# Building a nanobody against CbpM, one edit at a time

The target is the chaperone modulatory protein CbpM from Alphaproteobacteria, possibly one domain of it. The binder is a nanobody, a single antibody domain that reaches its target mainly through three loops, CDR1, CDR2 and CDR3. Both chains are numbered sequentially from their first residue.

Target sequence: MTDRYTEDQAVAAIARLTRTRITAFVEAEVVTPERSETGYMFRQIDLARMELLCELCEEFGLADDALGVVIGLIDQMHGLRGELRAVLAAIENEPAEVRARIAFALRAARNS

Starting nanobody: EVQLVESGGGLVQAGGSLRLSCVASGIPLSLLYNAWYRQPPGNERDWVATILLRGTNYADSVKGRFTVSRDNAKNTLYLQMNSLEPEDTATYYCWDYFEQIWGQGTLVTVSS

Computed backbone of the complex, before any changes:
């Protein structure tokens, strides 16, 4: 798998993506590609992010300023999912007695 | 731990069909962006299909023959592959945008 993509490769890979859109996304700070001597270099995750941004613009009609808010909320959701995974992993490493106490507390919280 | 597990691959004659499944364990699949990729023998991993909130996108080589779908209740991503050709022979991988993880892959072999 190619580790980095040029602007030309990104535009070729994503039908709705143009150089003008890339510039707009970078200026709005909704995508942060690596900068090289010859221009932007995109990771596979950056391509996926730009494809998602294009859907938000085209299918949902989000203007540029709203786009930044939405993608920022998506990023926060990614962060929260990561924190939850870390907590769950930590709980799995605890003795059965501790896990049982946590499970009881969680049930109590849900029922209140 | 978070895992993606593909299944449904196998040997099929040209013109046949297969349905691949990808089940996520640990944390549910995102609702925003899931994808299928494939790696033909001795070649790089290529994008096949993407499913977003409302839309789907397909590589030109599979458009009209493959359909990606998602069952959020089962935490499962699907790829329906019809009219298979020998050029579709590859290991197929699912990918999750939020976790940035790949499954282990499922081999599809299309014989003439």
């Amino acid at each position: 798998m190619t580790d980095r993509y040029t602007e030309d490769q990104a535009v070729a890979a994503i039908a709705r993506l143009t150089r003008t859109r890339i510039t707009a996304f970078v200026e709005a700070e909704v995508v942060t590609p690596e900068r090289s001597e010859t221009g932007y270099m995109f990771r596979q995750i950056d391509l996926a992010r730009m494809e998602l941004l294009c859907e938000l613009c085209e299918e949902f009609g989000l203007a540029d300023d709203a786009l930044g808010v939405v993608i920022g909320l998506i990023d926060q959701m990614h962060g929260l999912r990561g924190e939850l995974r870390a907590v769950l992993a930590a709980i799995e490493n605890e003795p059965a007695e501790v896990r049982a106490r946590i499970a009881f507390a969680l049930r109590a919280a849900r029922n209140s | 731990e978070v895992q993606l597990v593909e299944s449904g691959g196998g040997l099929v004659q040209a013109g046949g069909s297969l349905r691949l499944s990808c089940v996520a364990s640990g944390i549910p699949l995102s609702l925003l962006y899931n994808a299928w990729y494939r790696q033909p023998p001795g070649n790089e991993r290529d994008w096949v299909a993407t499913i977003l909130l409302r839309g789907t996108n397909y590589a030109d080589s599979v458009k009209g023959r493959f359909t990606v779908s998602r069952d959020n209740a089962k935490n499962t991503l699907y790829l329906q592959m019809n009219s298979l050709e020998p050029e579709d022979t590859a290991t197929y991988y699912c990918w999750d945008y939020f976790e940035q993880i790949w499954g282990q892959g499922t081999l599809v072999t299309v014989s003439s």

The site is mostly helical, and its chemistry is mixed. One stretch carries acids (E51, E55, E59), another carries arginines (R81, R85), and greasy residues such as I45, L52, I74 and M77 lie among them. A binder must therefore satisfy charges of both signs while also covering hydrophobic surface. In the starting model, CDR2 lies along the acids, while CDR3 spans the greasy patch and the arginines.

Both the structures and the verdicts on whether an edit helped, hurt or left binding alone came from computation, not from measurement. Each design is compared with the incumbent, the best design so far.

## 1. F98K

Under F98K, a CDR3 edit, predicted affinity for the target went down, and the incumbent stayed. F98 had packed on the target's I74, M77 and H78. The lysine had no reliable modelled placement, so its contacts cannot be read. A likely reason is that K98 put a positive charge where a greasy ring had been, with the target's R81 nearby.

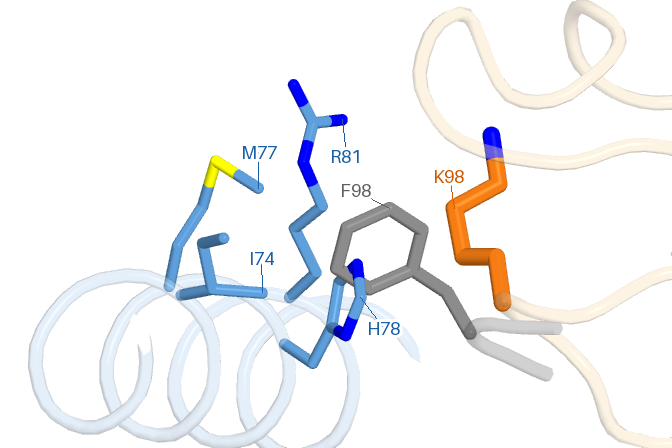
F98K in close-up, with the old side chain gray, the new one orange and target residues I74, M77, H78 and R81 blue. Here and below, any dashes link polar atoms that lie close in one sampled model; some don't hold up in repeat predictions, and the text doesn't count them.

## 2. L52H

Summary line: L52H and predicted binding to the target. Direction: downward. The incumbent stayed. L52 of the binder, in CDR2, had packed on the target's own L52 and on E55. The model could not place the histidine with confidence. The loss may reflect swapping a greasy side chain for a more polar one against a leucine.

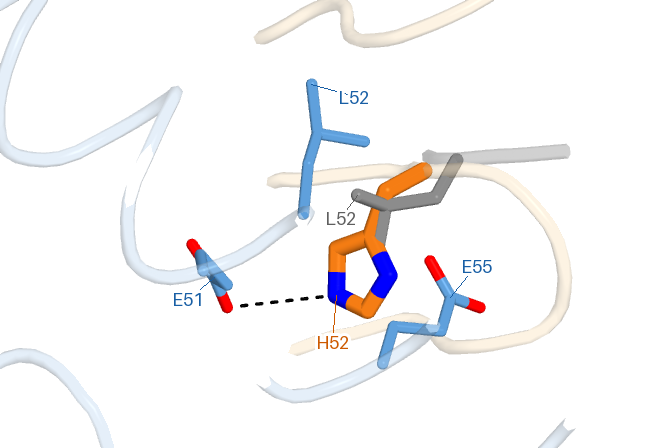
L52H in close-up, beside target residues E51, L52 and E55.

## 3. T50G + L53R + R54Y

With T50G + L53R + R54Y applied together in CDR2, contact with the target was predicted to weaken greatly, and the incumbent stayed. T50 had packed on E51. L53 had packed on F60 and bonded to E55 through its backbone. R54 had done both as well, and its side chain had also hydrogen-bonded to the backbone of E59. None of the three replacements had a dependable pose. Removing R54's positive charge from an acidic stretch may have contributed, but the three edits cannot be separated here.

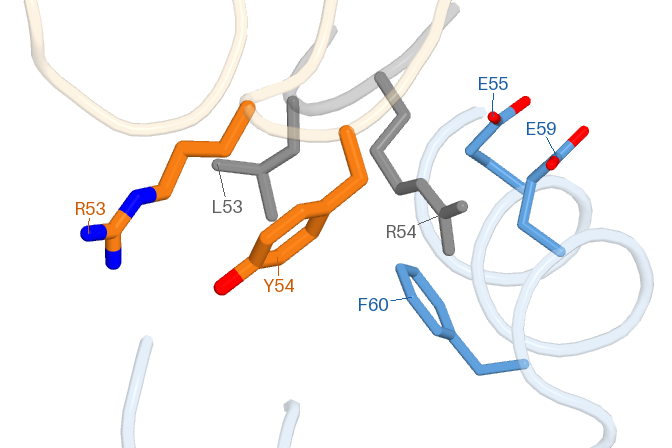
R54Y and L53R in close-up, beside target residues E55, E59 and F60.

## 4. L52F + R54L + Y97F

Under L52F + R54L + Y97F, two edits in CDR2 and one in CDR3, predicted affinity held about steady, and the incumbent stayed. F52 kept the contacts with L52 and E55 and added E51. L54 kept only the packing on F60, losing the hydrogen bonds to E55 and E59. F97 lost the tyrosine's hydrogen bond to R49 but still packed on I45, A48 and R49, and now reached I74 and H78. Gains in greasy contact may have offset the lost hydrogen bonds, though the share of each edit is unknown.

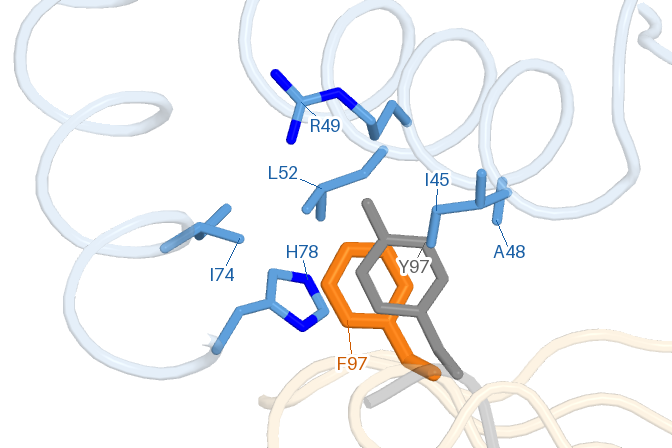
Y97F in close-up, beside target residues I45, A48, R49, L52, I74 and H78.

## 5. I27W

Summary line: I27W and predicted binding to the target. Direction: upward. This CDR1 edit was carried forward into a new incumbent. I27 had packed on R85 alone, whereas W27 lay across R81, L84, R85 and L88. The likely reason is size: a broad aromatic side chain can cover both the leucines and the arginines, which a smaller isoleucine could not.

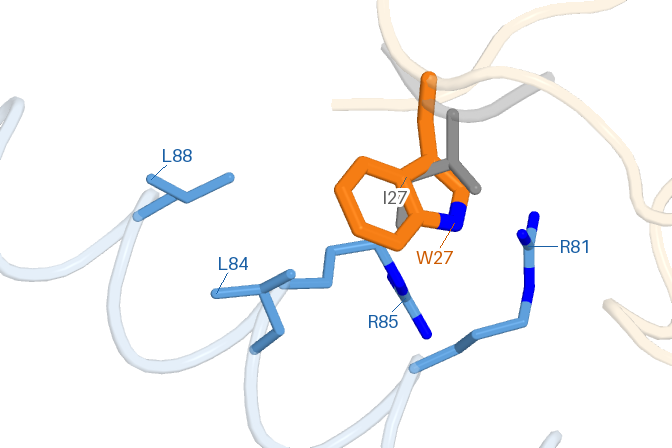
I27W in close-up, beside target residues R81, L84, R85 and L88.

## 6. G55S

When G55S was applied in CDR2, contact with the target was predicted to weaken, and the incumbent stayed. Yet S55 kept the glycine's backbone hydrogen bond to E55 and added one from its side chain. Nearby, Y33 stopped packing on E51, and the binder's L52 shifted from the target's L52 to E51. These contacts do not clearly explain the loss, since the edited residue itself seemed to gain.

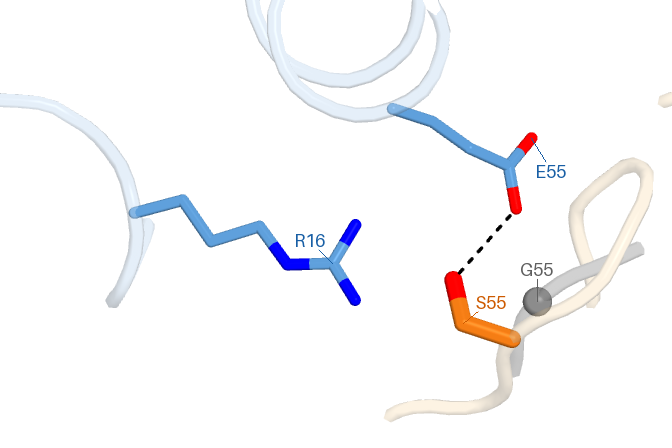
G55S in close-up, beside target residues R16 and E55.

## 7. F98M

Under F98M, predicted affinity for the target went up by a large margin, and the methionine was carried forward alongside W27. In this incumbent F98 had packed on L52, I74 and H78. M98 packed instead on M77, H78 and R81, and its backbone hydrogen-bonded to H78. The binder's L32 and Y97 also gained packing on L52. A slimmer, flexible greasy side chain may suit this spot better than a rigid ring.

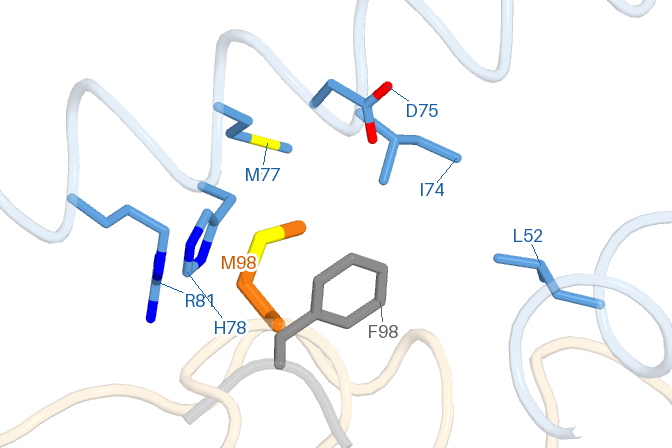
F98M in close-up, beside target residues L52, I74, D75, M77, H78 and R81.

## 8. Q100D

Summary line: Q100D and predicted binding to the target. Direction: downward. The incumbent stayed. Q100, late in CDR3, had packed on I45 and H78, but D100 kept only I45. Elsewhere T50 lost its hydrogen bond to E51. One plausible reason is that aspartate is shorter and brings a full negative charge next to a greasy isoleucine.

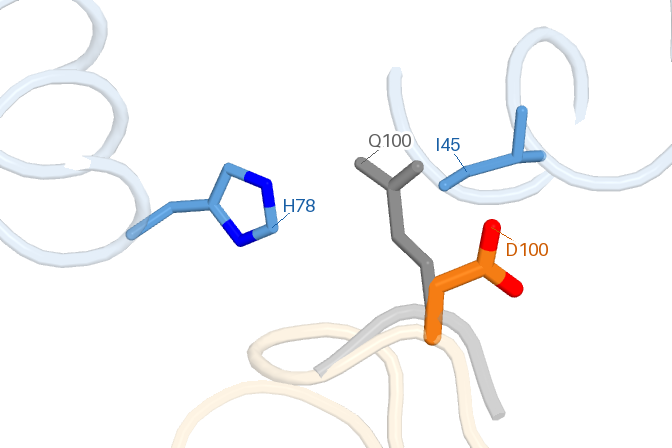
Q100D in close-up, beside target residues I45 and H78.

## 9. L29F + G55F + E99Q

With L29F + G55F + E99Q applied together, one edit in each CDR, contact with the target was predicted to weaken greatly, and the incumbent stayed. L29 had only grazed R81, and G55 had given a backbone hydrogen bond to E55. E99 had formed salt bridges with R81 and R85. No replacement was placed with confidence. Glutamine carries no charge, so losing those salt bridges is a reasonable suspect, but the bulky F55 could equally be to blame.

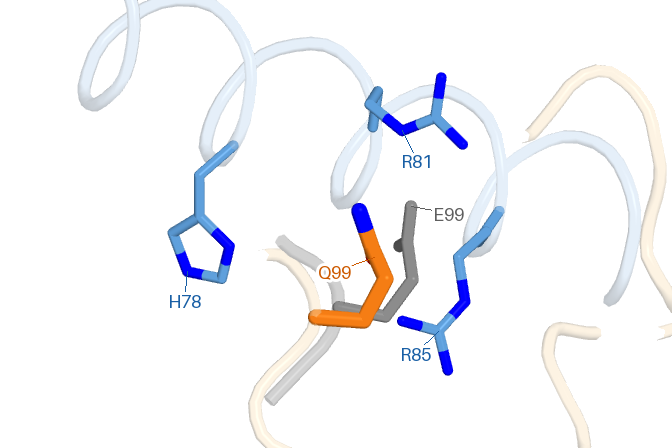
E99Q in close-up, laid onto the earlier design's pose, beside target residues H78, R81 and R85.

## 10. L52M

Under L52M, predicted affinity for the target held about steady, and the incumbent stayed. L52 had packed on the target's L52 and E55. M52 kept both and added E51. The two side chains are similar in size and both are greasy, which probably explains why so little changed.

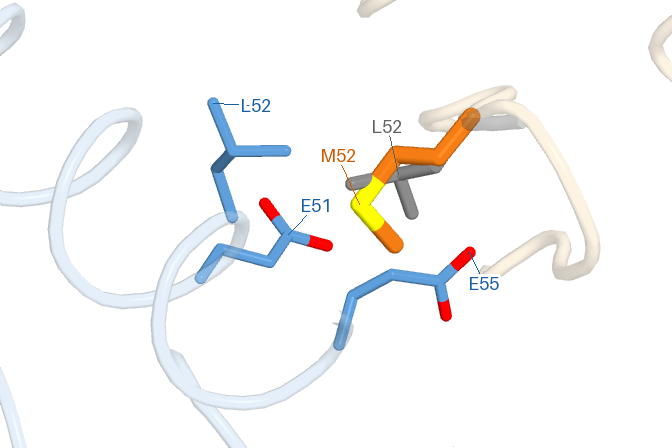
L52M in close-up, beside target residues E51, L52 and E55.

## 11. W27Q

Summary line: W27Q and predicted binding to the target. Direction: downward. The incumbent kept its tryptophan. W27 had covered R81, L84, R85 and L88. Q27 gained a hydrogen bond to R81 but otherwise touched only that residue. The small polar side chain probably could not replace the lost greasy cover over the leucines.

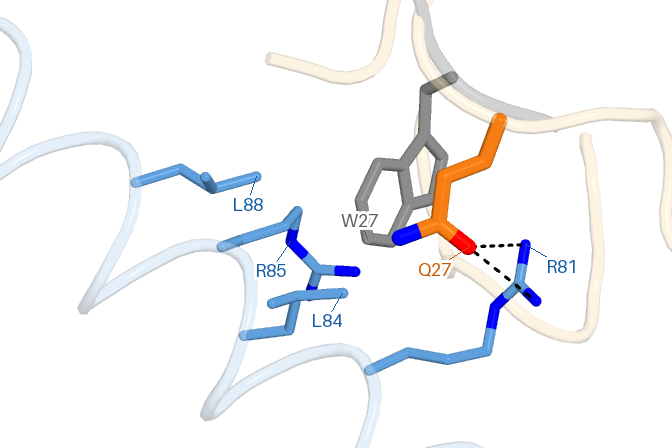
W27Q in close-up, beside target residues R81, L84, R85 and L88.

## 12. M98E

When M98E was applied, contact with the target was predicted to weaken, and the incumbent stayed. M98 had packed on M77, H78 and R81, with a backbone hydrogen bond to H78. E98 gave up M77 and that hydrogen bond in return for a salt bridge with R81. Meanwhile the neighbouring E99 lost its own salt bridge with R81. The new acid seems to have taken over a charge pairing the binder already had, at the cost of greasy contact.

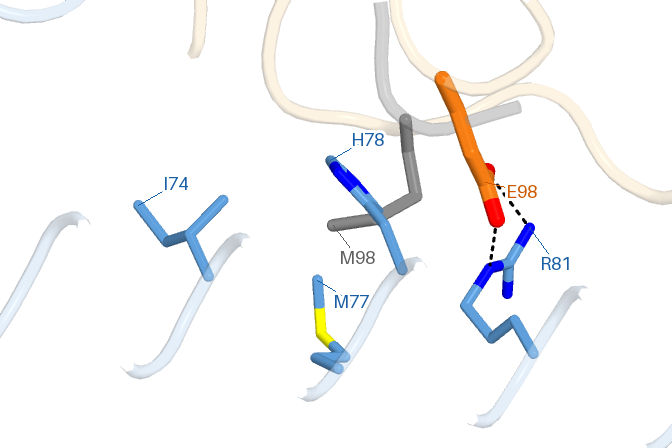
M98E in close-up, beside target residues I74, M77, H78 and R81.

## 13. S30E + L32Y + G55K

Under S30E + L32Y + G55K, two edits in CDR1 and one in CDR2, predicted affinity went down sharply, and the incumbent stayed. S30 had only brushed R81, and E30 made no steady contact. L32 had packed on L52 and I74, which Y32 scarcely reached. K55 replaced the glycine's backbone hydrogen bond to E55 with packing there and a salt bridge with E58, but it also sat near the like-charged R16. The weakened greasy contact at position 32 may matter, but the edits were not tested apart.

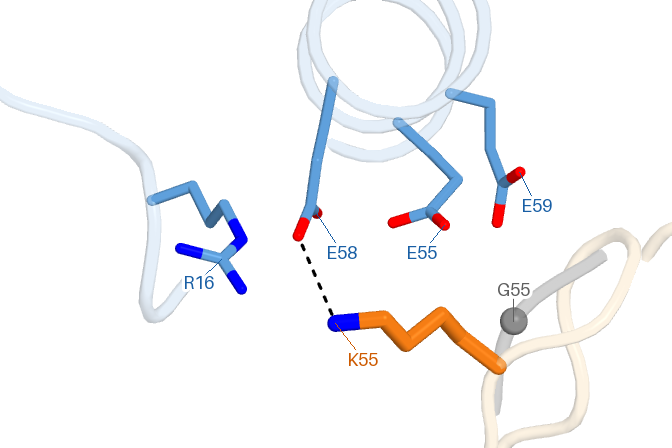
G55K in close-up, beside target residues R16, E55, E58 and E59.

## 14. T50G

Summary line: T50G and predicted binding to the target. Direction: downward, by a large margin. The incumbent stayed. T50 had packed on E51 and hydrogen-bonded to it. G50 has no side chain to do either, and it made no steady contact. Y33 also lost its packing on A48, and Y37 its hydrogen bond to Q44. Losing the polar partner for E51 is the simplest explanation.

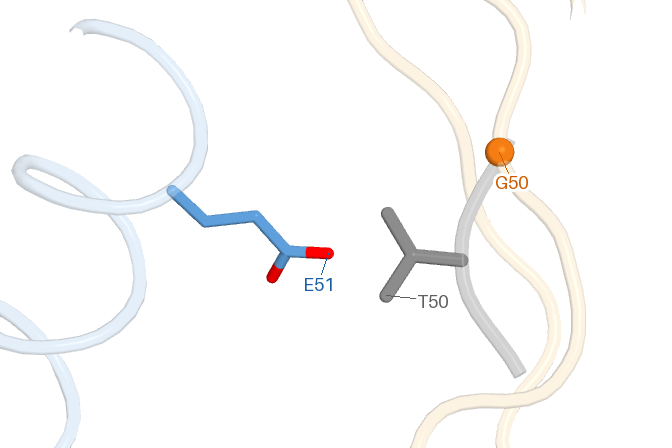
T50G in close-up, beside target residue E51.

## 15. E99Y

When E99Y was applied, contact with the target was predicted to weaken greatly, and the incumbent stayed. E99 had paired with both R81 and R85 through salt bridges, while Y99 merely packed on R81. W27 also lost its packing on R85 and L88. An uncharged ring probably cannot make up for an acid facing two arginines.

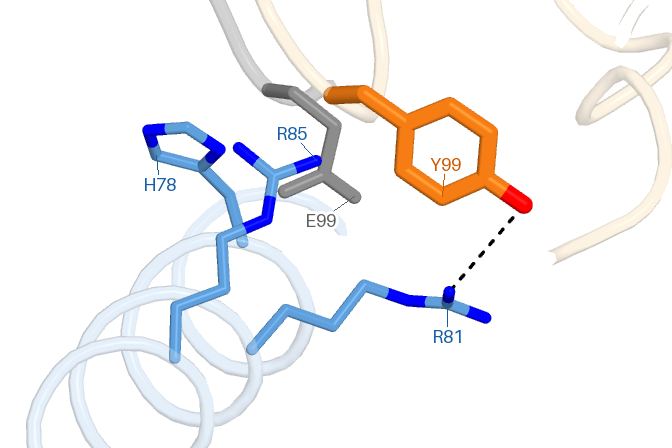
E99Y in close-up, beside target residues H78, R81 and R85.

## 16. L52M + G55S + E99D

Under L52M + G55S + E99D, predicted affinity for the target went up, and all three edits were carried forward together. M52 packed on E51, L52 and E55. S55 hydrogen-bonded to E55 through its side chain, in place of the glycine's backbone bond. D99 kept the salt bridges with R81 and R85 and also packed on R85. Alone, L52M had been about neutral and G55S unfavorable, while E99D had not been tried by itself. The gain therefore belongs to the set, and the contacts do not show which edit mattered most.

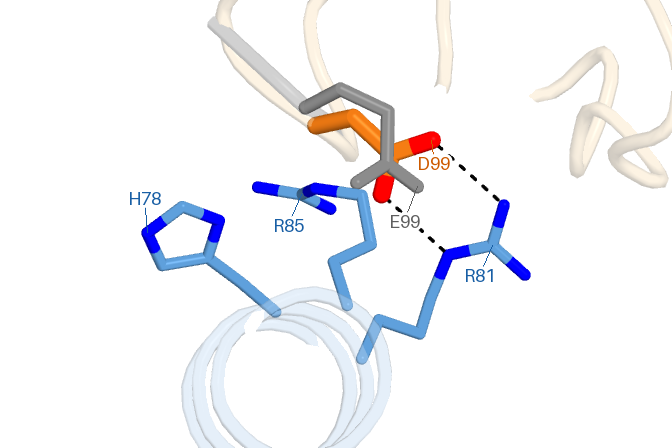
E99D in close-up, beside target residues H78, R81 and R85.

## 17. Y97G

Summary line: Y97G and predicted binding to the target. Direction: downward, by a large margin. The incumbent stayed. Y97, in the middle of CDR3, had packed on I45, A48, R49 and L52 and hydrogen-bonded to R49. G97 made no steady contact, and M98 next door lost its packing on R81. The likely reason is simply the loss of a large aromatic side chain from the greasy patch.

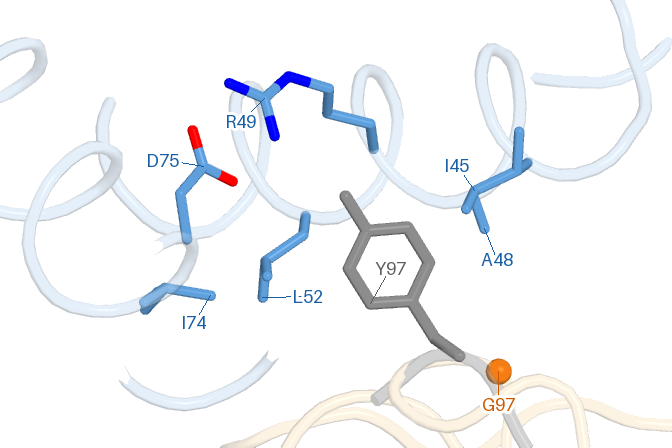
Y97G in close-up, beside target residues I45, A48, R49, L52, I74 and D75.

## 18. D99L

When D99L was applied, contact with the target was predicted to weaken greatly, and the incumbent stayed. D99 had held salt bridges with R81 and R85. L99 only skimmed H78, R81 and R85, and W27 lost its packing on R81. A greasy side chain offers the arginines no opposite charge, which probably accounts for the drop.

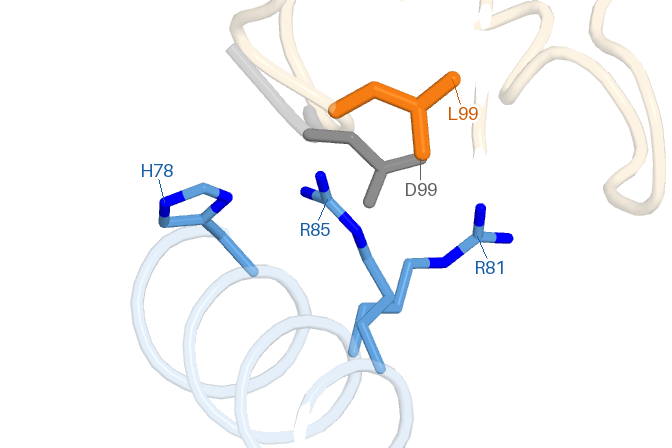
D99L in close-up, beside target residues H78, R81 and R85.

## The best design

The overall best was the design formed by L52M + G55S + E99D on top of I27W and F98M. It was predicted to bind far better than the starting nanobody.

Best nanobody: EVQLVESGGGLVQAGGSLRLSCVASGWPLSLLYNAWYRQPPGNERDWVATIMLRSTNYADSVKGRFTVSRDNAKNTLYLQMNSLEPEDTATYYCWDYMDQIWGQGTLVTVSS

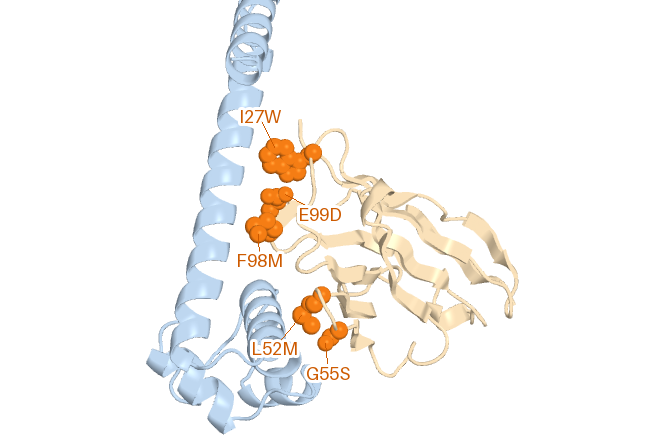
The whole complex, with the target pale blue, the binder pale orange and the side chains that differ from the start shown as orange spheres.

## What this target wants from a binder

The predictions favor an acid at position 99, facing R81 and R85. Both glutamate and aspartate kept those salt bridges, while tyrosine and leucine lost them and fared far worse. Glutamine also appeared in a poor design, but only with other edits.

At position 98 they favor a greasy, flexible side chain. Methionine beat phenylalanine, and both lysine and glutamate did worse than the residue they replaced, even though glutamate found a salt bridge. At position 27 a broad aromatic is favored: tryptophan outdid both isoleucine and glutamine. Position 97 wants bulk, since glycine was very costly. Phenylalanine appeared there only in a mixed design that came out about even, so the value of tyrosine's hydroxyl remains open.

Along the acids, position 50 needs a side chain that can meet E51, as threonine does. Position 52 favors a greasy residue: leucine and methionine were nearly interchangeable, and histidine was worse. Position 55 is less certain. Serine hurt alone but belonged to a winning set, while phenylalanine and lysine appeared only in poor combinations. At position 100, glutamine is favored over aspartate.

The main things to avoid are charges in the greasy patch, uncharged residues opposite the arginines, and glycine where a side chain carries contact. A new hydrogen bond or salt bridge is no guarantee of a better prediction if it costs packing or a pairing already in place.